The binder, a nanobody, covers a strand, the loop that follows it and the C-terminal helix of its target, a DUF2007 domain-containing protein from Youngiibacter. This surface offers exposed backbone and hydrophobic side chains, bordered by charges. Nothing here is measured: every structure and outcome is a prediction.

Target sequence: MIMFWNKREVFVGASMNDFNRVMNDLAADGIYHTYKVVSNMEGRGRTGTFGVDPDLLRTYYVYVNRKDLEKALHLIGR

Starting nanobody, numbered sequentially rather than by an antibody scheme: EVQLVESGGGVVQPGGSLRLSCVASRIISDPYLRAWYRQTPGNQRDWLATIRSDGDTDYADSVKGRFTVSRDNAKNTVYLQMNSLRPEDTALYYCRDFFYSYWGQGTLVTVSS

Predicted complex (target, then binder):
Amino acid sequence: MIMFWNKREVFVGASMNDFNRVMNDLAADGIYHTYKVVSNMEGRGRTGTFGVDPDLLRTYYVYVNRKDLEKALHLIGR
Amino acid sequence: EVQLVESGGGVVQPGGSLRLSCVASRIISDPYLRAWYRQTPGNQRDWLATIRSDGDTDYADSVKGRFTVSRDNAKNTVYLQMNSLRPEDTALYYCRDFFYSYWGQGTLVTVSS
């Protein structure tokens, strides 16, 4: 269970591929996790959306319970 | 393109201290998560310490109380202060940036009497 007081970030990045890899690794090892995706281009101006690098459209966050932090970070870095 | 360069590794006696540096080629301001890892031959990388954009830190149990991660944003640098070094701390030490998924080349620490 992840609550505001035990929640720890284990991944913050712009790459959907890296995000998916982290999510898959955590799931395979049975580490409970949550995620958040934030749009980087909401409310864009005039004509700025054409040619936007897809890797810069979103920021991906992955969280675990503090008790699982060390296990998760070892797993993500192997 | 961001490059991470570790430095400060060397040979030290047990009980000694070293400070490692990780310099990024340009400022990585928002959001970021920077971490130190180490690796011995034939093994996977072990996580040691993490510093977050708000300055909050976490440590692996094996180094808690001996290692301290810190940063100097003006120099675009993250440090790892290693105290009370032991022979088992001998390893290649890596800095990692999570936002762009960059790793440094590593800096070697040897703890030997």
């Amino acid at each position: 269970m992840i609550m505001f007081w035990n929640k720890r970030e284990v991944f913050v990045g712009a790459s959907m591929n890296d995000f998916n890899r982290v999510m898959n690794d955590l799931a395979a090892d049975g580490i409970y996790h949550t995620y958040k995706v934030v749009s980087n281009m909401e409310g864009r101006g005039r004509t700025g959306t054409f040619g936007v690098d897809p890797d810069l459209l979103r920021t991906y966050y992955v969280y675990v319970n503090r008790k699982d932090l060390e296990k998760a970070l070892h797993l993500i870095g192997r | 393109e961001v490059q991470l360069v570790e430095s400060g590794g060397g040979v030290v006696q047990p009980g000694g201290s070293l400070r490692l540096s990780c310099v990024a080629s340009r400022i990585i301001s928002d959001p970021y998560l920077r971490a130190w890892y180490r690796q011995t031959p034939g093994n996977q990388r072990d996580w040691l310490a993490t510093i977050r954009s708000d300055g909050d830190t976490d440590y692996a149990d094996s180094v808690k109380g001996r290692f301290t991660v810190s940063r100097d944003n003006a120099k675009n640098t993250v440090y790892l202060q290693m105290n009370s070094l032991r022979p088992e701390d001998t390893a290649l030490y890596y800095c990692r940036d999570f936002f762009y998924s960059y790793w440094g080349q590593g800096t070697l620490v040897t703890v030997s009497s």

Initially the CDRs lie along target residues R8 to A14, while framework residues Y37 and W47 rest on the helix around target L73. Each candidate is made from, and compared with, the running best, at first this starting design.

## Candidate 1

D56→S + F99→L + S101→W ranks worse. CDR2 position 56 gives up its salt bridge to target R8. In CDR3, L99 keeps the backbone hydrogen bonds but stops packing on target V12, and W101 trades a hydrogen bond to target D18 for packing against F11, D18, V22 and I76. The added packing apparently fails to offset the losses.

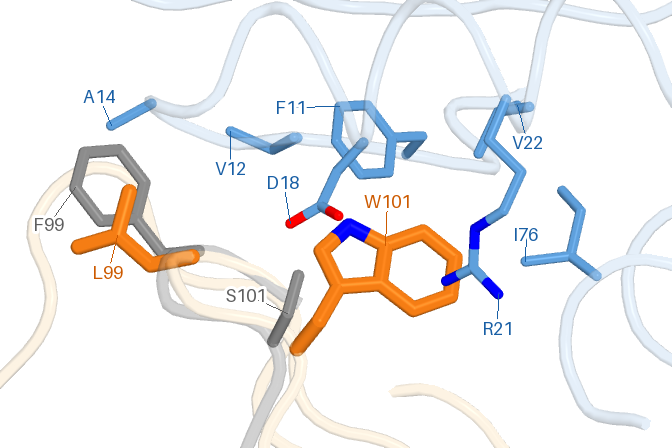
F99→L and S101→W near target F11, V12 and D18, with old side chains gray, new ones orange and target residues blue. Here and below, any dashes link polar atoms that lie close in one sampled model; the text goes by what most predictions agree on, which may be fewer bonds.

## Candidate 2

L33→Q, in CDR1, is computed to be unfavorable. Leucine packs on target V10, whereas glutamine only grazes the strand and L73. In this setting, a hydrophobic contact seems to be lost with no steady hydrogen bond in return.

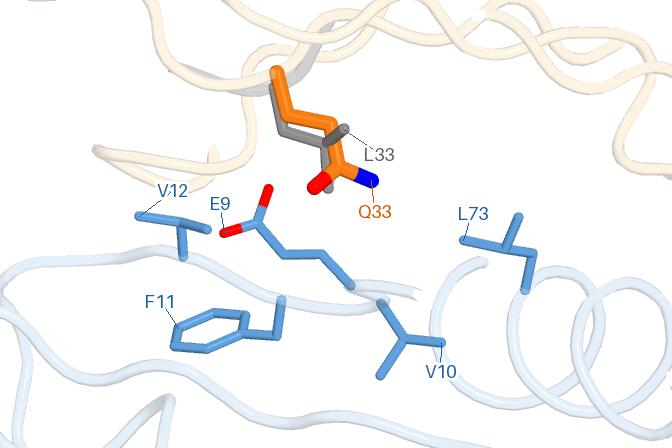
L33→Q beside target V10, F11 and V12.

## Candidate 3

P31→D is predicted to be severely damaging, and no reliable binding pose emerges. The proline hardly reaches target V12 and Y61, so contacts do not explain this. Its ring may hold CDR1 in shape, or a charge may be unwelcome here.

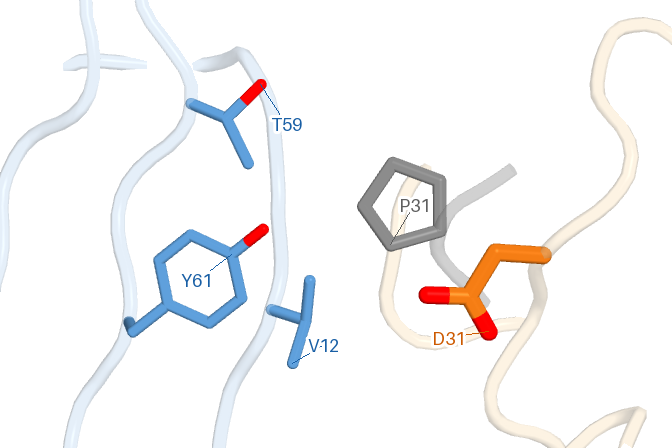
P31→D near target V12 and Y61, overlaid on the earlier design's pose.

## Candidate 4

R52→Y + T57→Q + F99→G ranks far worse, with no dependable placement on the target. In the running best, CDR2's R52 hydrogen-bonds to the backbone of target E9, T57 brushes R8, and F99 packs along V12 to A14. Glycine removes that packing surface, but the blame cannot be assigned to one mutation.

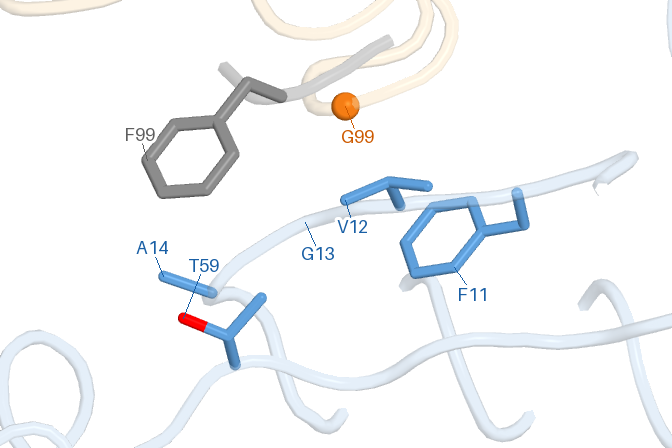
F99→G beside target V12, G13 and A14.

## Candidate 5

With R52→S, predicted affinity decreases. Serine removes a positive charge from beside target R8, but appears too short to keep the hydrogen bond to the E9 backbone. Binder D56 also loses its salt bridge to R8, and extra packing by binder L33 and W47 does not compensate.

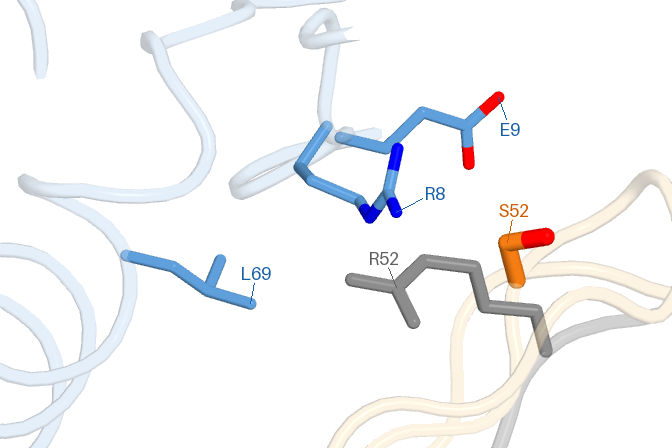
R52→S next to target R8 and E9.

## Candidate 6

F99→P is predicted to destabilize the complex greatly, leaving the pose undetermined. F99 pairs its backbone with target V12 and A14. Proline has no amide hydrogen to donate and restricts the chain, so it plausibly breaks this pairing, which leucine preserved in candidate 1.

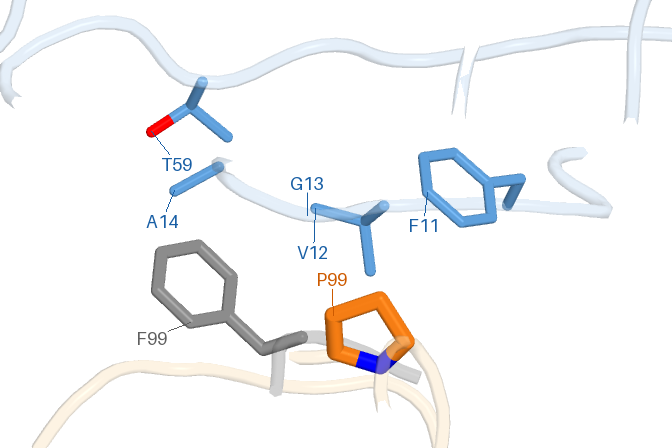
F99→P alongside target V12, G13 and A14.

## Candidate 7

P31→D + R52→Y + S101→G is computed to be highly unfavorable, and the model settles on no convincing complex. The mutations replace the side chains that hydrogen-bond to target E9 and D18. However, P31→D has the same effect alone, so little can be learned about the other two.

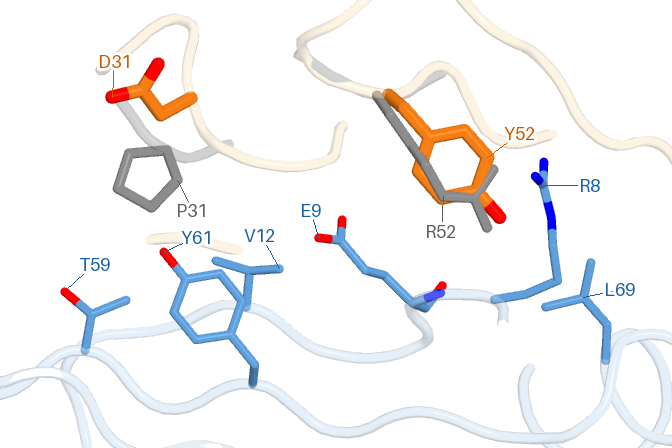
R52→Y and P31→D near target R8, E9 and V12, superposed on the earlier design's pose.

## Candidate 8

L33→F + D56→Q + F98→M ranks far worse and yields no trustworthy pose. It alters three contacts with the target strand together: L33 on V10, D56 with R8, and CDR3's F98 on F11. Crowding at 33, the lost charge or the lost ring at 98 could each contribute.

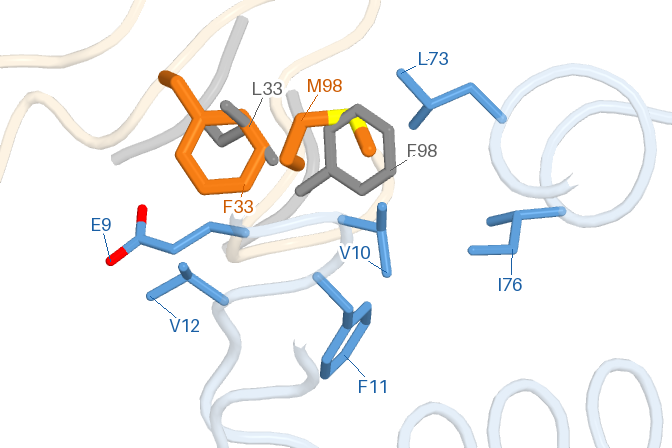
F98→M and L33→F near target V10 and F11, placed on the earlier design's pose.

## Candidate 9

R52→Q is predicted to be advantageous and becomes the running best. Glutamine keeps the hydrogen bond to the target E9 backbone and packs on R8 and E9, without arginine's like charge beside R8. As with serine, binder L33 and W47 gain packing and D56 loses its salt bridge. The comparison suggests that this position benefits from a neutral side chain long enough to reach the strand.

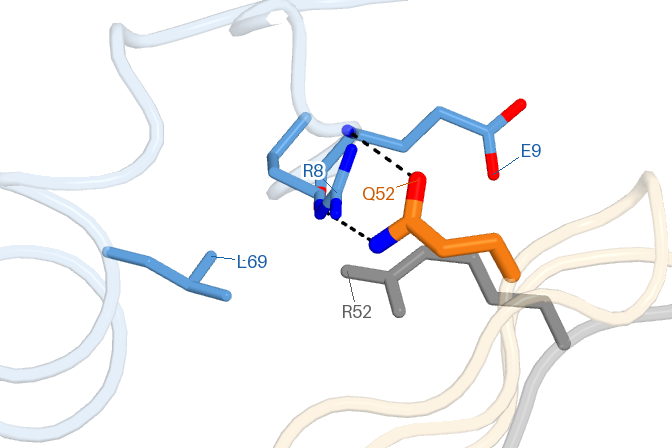
R52→Q beside target R8 and E9.

## Candidate 10

L33→Q + T50→I + S53→T ranks better, and all three mutations are carried forward. Q33 now hydrogen-bonds to the backbone of target E9 and V12 while packing on F11 and V12. In CDR2, I50 packs on target L73, which threonine only skimmed, and T53 gives up serine's hydrogen bonds to E9.

No single mutation can take the credit. Since L33→Q alone was unfavorable in candidate 2, glutamine probably depends on its new neighbors to engage the strand.

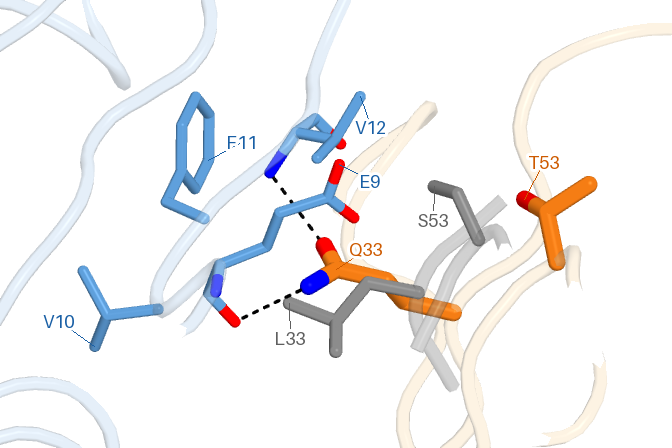
L33→Q and S53→T along target E9 to V12.

## Candidate 11

With S101→G, predicted affinity increases, and glycine joins the running best. The hydrogen bond to target D18 disappears and no new contact accounts for the gain. Glycine may let CDR3 adopt a more comfortable backbone conformation.

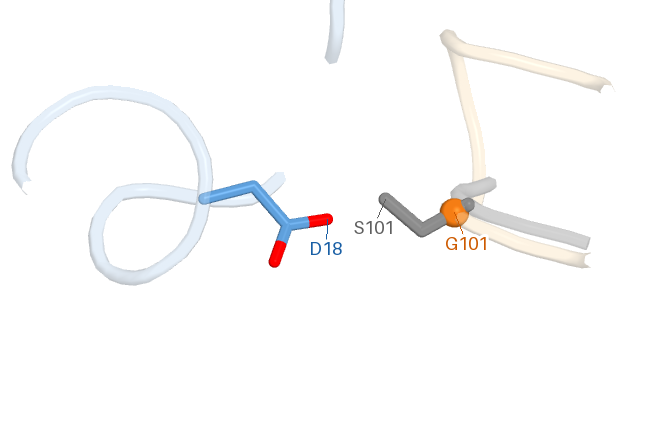
S101→G near target D18.

## Candidate 12

D58→S + F98→L + Y100→D is predicted to be very damaging. CDR2 position 58 loses its salt bridge to target R8, and L98 packs on V10 instead of F11 and L73. D100, replacing a tyrosine with almost no contact, hydrogen-bonds to the target backbone at V12, A14 and S15 but brings a like charge near D18. The pose shifts, and binder Q33 loses its bonds to the strand backbone.

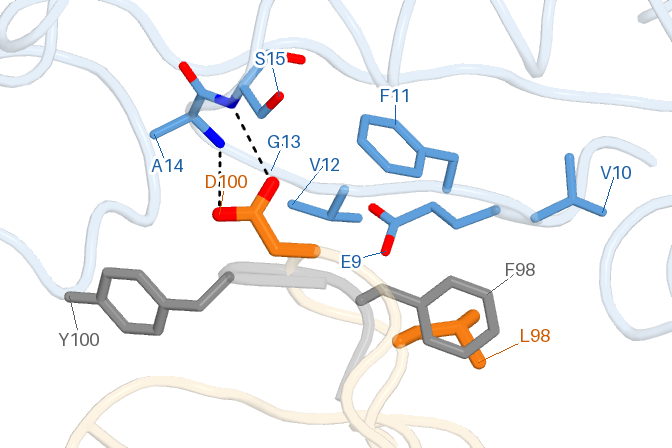
Y100→D and F98→L beside target V10 to S15.

## Candidate 13

F98→R is computed to be strongly unfavorable. Phenylalanine packs on both target F11 and L73, linking strand and helix. Arginine instead hydrogen-bonds to the backbone of V10 and R78. The nanobody shifts, with Q33 losing its bond to target V12 and Y37 its bond to L73. A charged group seems a poor substitute for a ring on this hydrophobic patch.

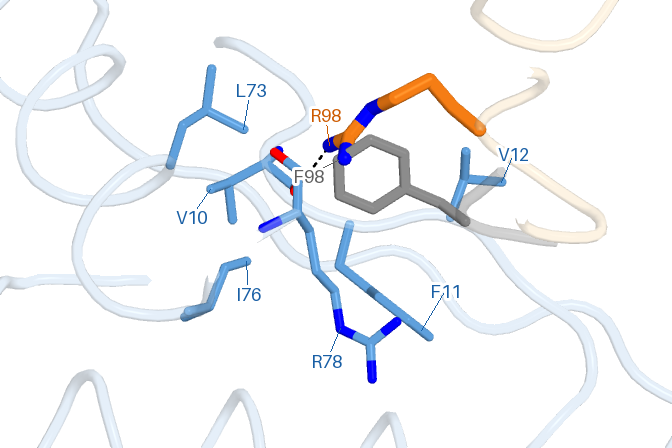
F98→R among target F11, L73 and R78.

## Candidate 14

Q33→L + I50→T + Q52→R, which restores three starting residues, ranks far worse. L33 cannot make glutamine's hydrogen bonds to the target strand, T50 scarcely meets L73, and R52 again sits near the like charge of R8. Salt bridges from R52 to target E9 and from binder D56 to R8 do not rescue it, which supports the value of Q33, I50 and Q52 as a group.

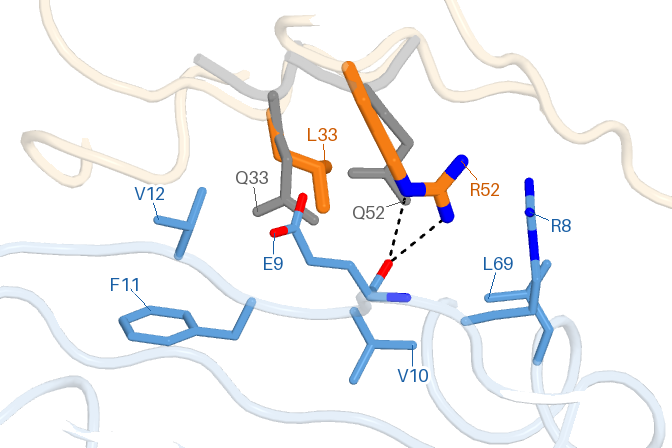
Q33→L and Q52→R along target R8 to V12.

## Candidate 15

F98→W is predicted to be tolerated, ranking about level, so phenylalanine stays. The larger ring keeps target F11 and reaches D18, V22 and I76, but leaves L73. Binder R96 and F99 lose hydrogen bonds to the backbone of target I76 and A14, respectively. Gains and losses appear to cancel.

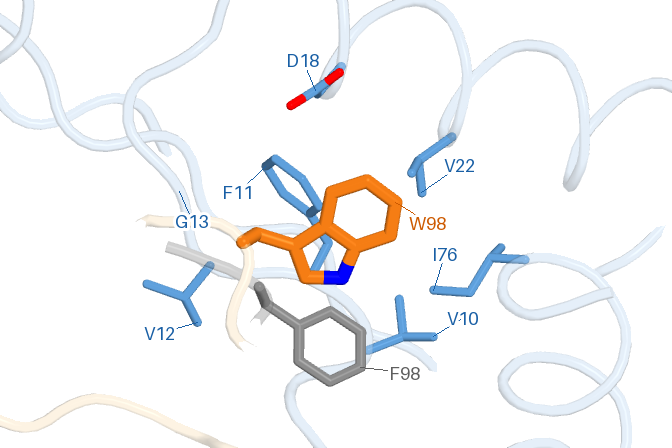
F98→W among target F11, D18, V22 and I76.

## Candidate 16

I50→A is predicted to destabilize the complex sharply. Alanine makes only faint contact with target L73, and binder Q33 loses both its packing on F11 and V12 and its hydrogen bond to V12. Isoleucine thus appears to fill space against the helix and also help position Q33, which may bear on the difference between candidates 2 and 10.

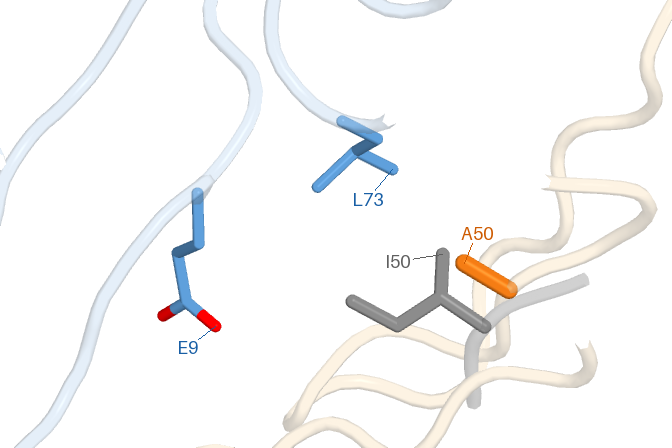
I50→A near target L73 and E9.

## What this target wants

The best design overall is candidate 11. It carries L33→Q + T50→I + R52→Q + S53→T + S101→G and ranks far better than the start, with a confidently predicted interface.

Final sequence: EVQLVESGGGVVQPGGSLRLSCVASRIISDPYQRAWYRQTPGNQRDWLAIIQTDGDTDYADSVKGRFTVSRDNAKNTVYLQMNSLRPEDTALYYCRDFFYGYWGQGTLVTVSS

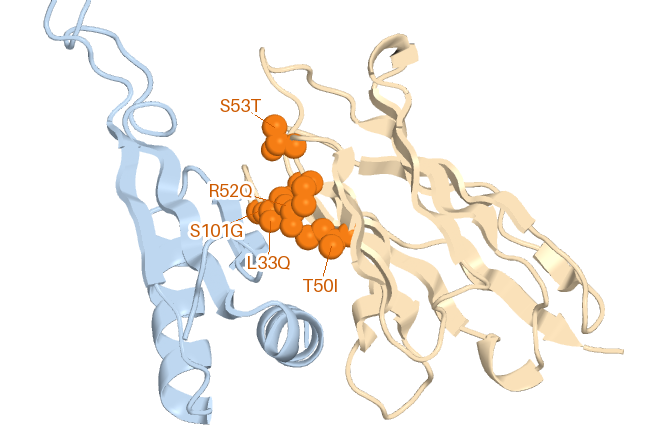
The whole final complex, with the target pale blue, the binder pale orange and side chains that differ from the start as orange spheres.

Along the target strand, the predictions favor neutral side chains that hydrogen-bond to exposed backbone: glutamine at binder position 52, and at 33 when supported by its neighbors. Around target F11 and L73 they favor hydrophobic bulk, with isoleucine at binder position 50 and an aromatic ring at 98. Position 99 appears to need a backbone free to pair with the target near A14, and glycine is preferred to serine at 101.

Binder D58 retains a salt bridge to target R8, though its contribution is never isolated. Framework residues Y37, Q44 to W47 and W103 cover the helix and C-terminus, but are never mutated.

The predictions argue against aspartate in place of P31, proline at 99, arginine at 98, alanine at 50, and either serine or arginine at 52. Additional salt bridges or hydrogen bonds do not by themselves make a design rank better; the favored combination holds the strand backbone while keeping the hydrophobic patch covered.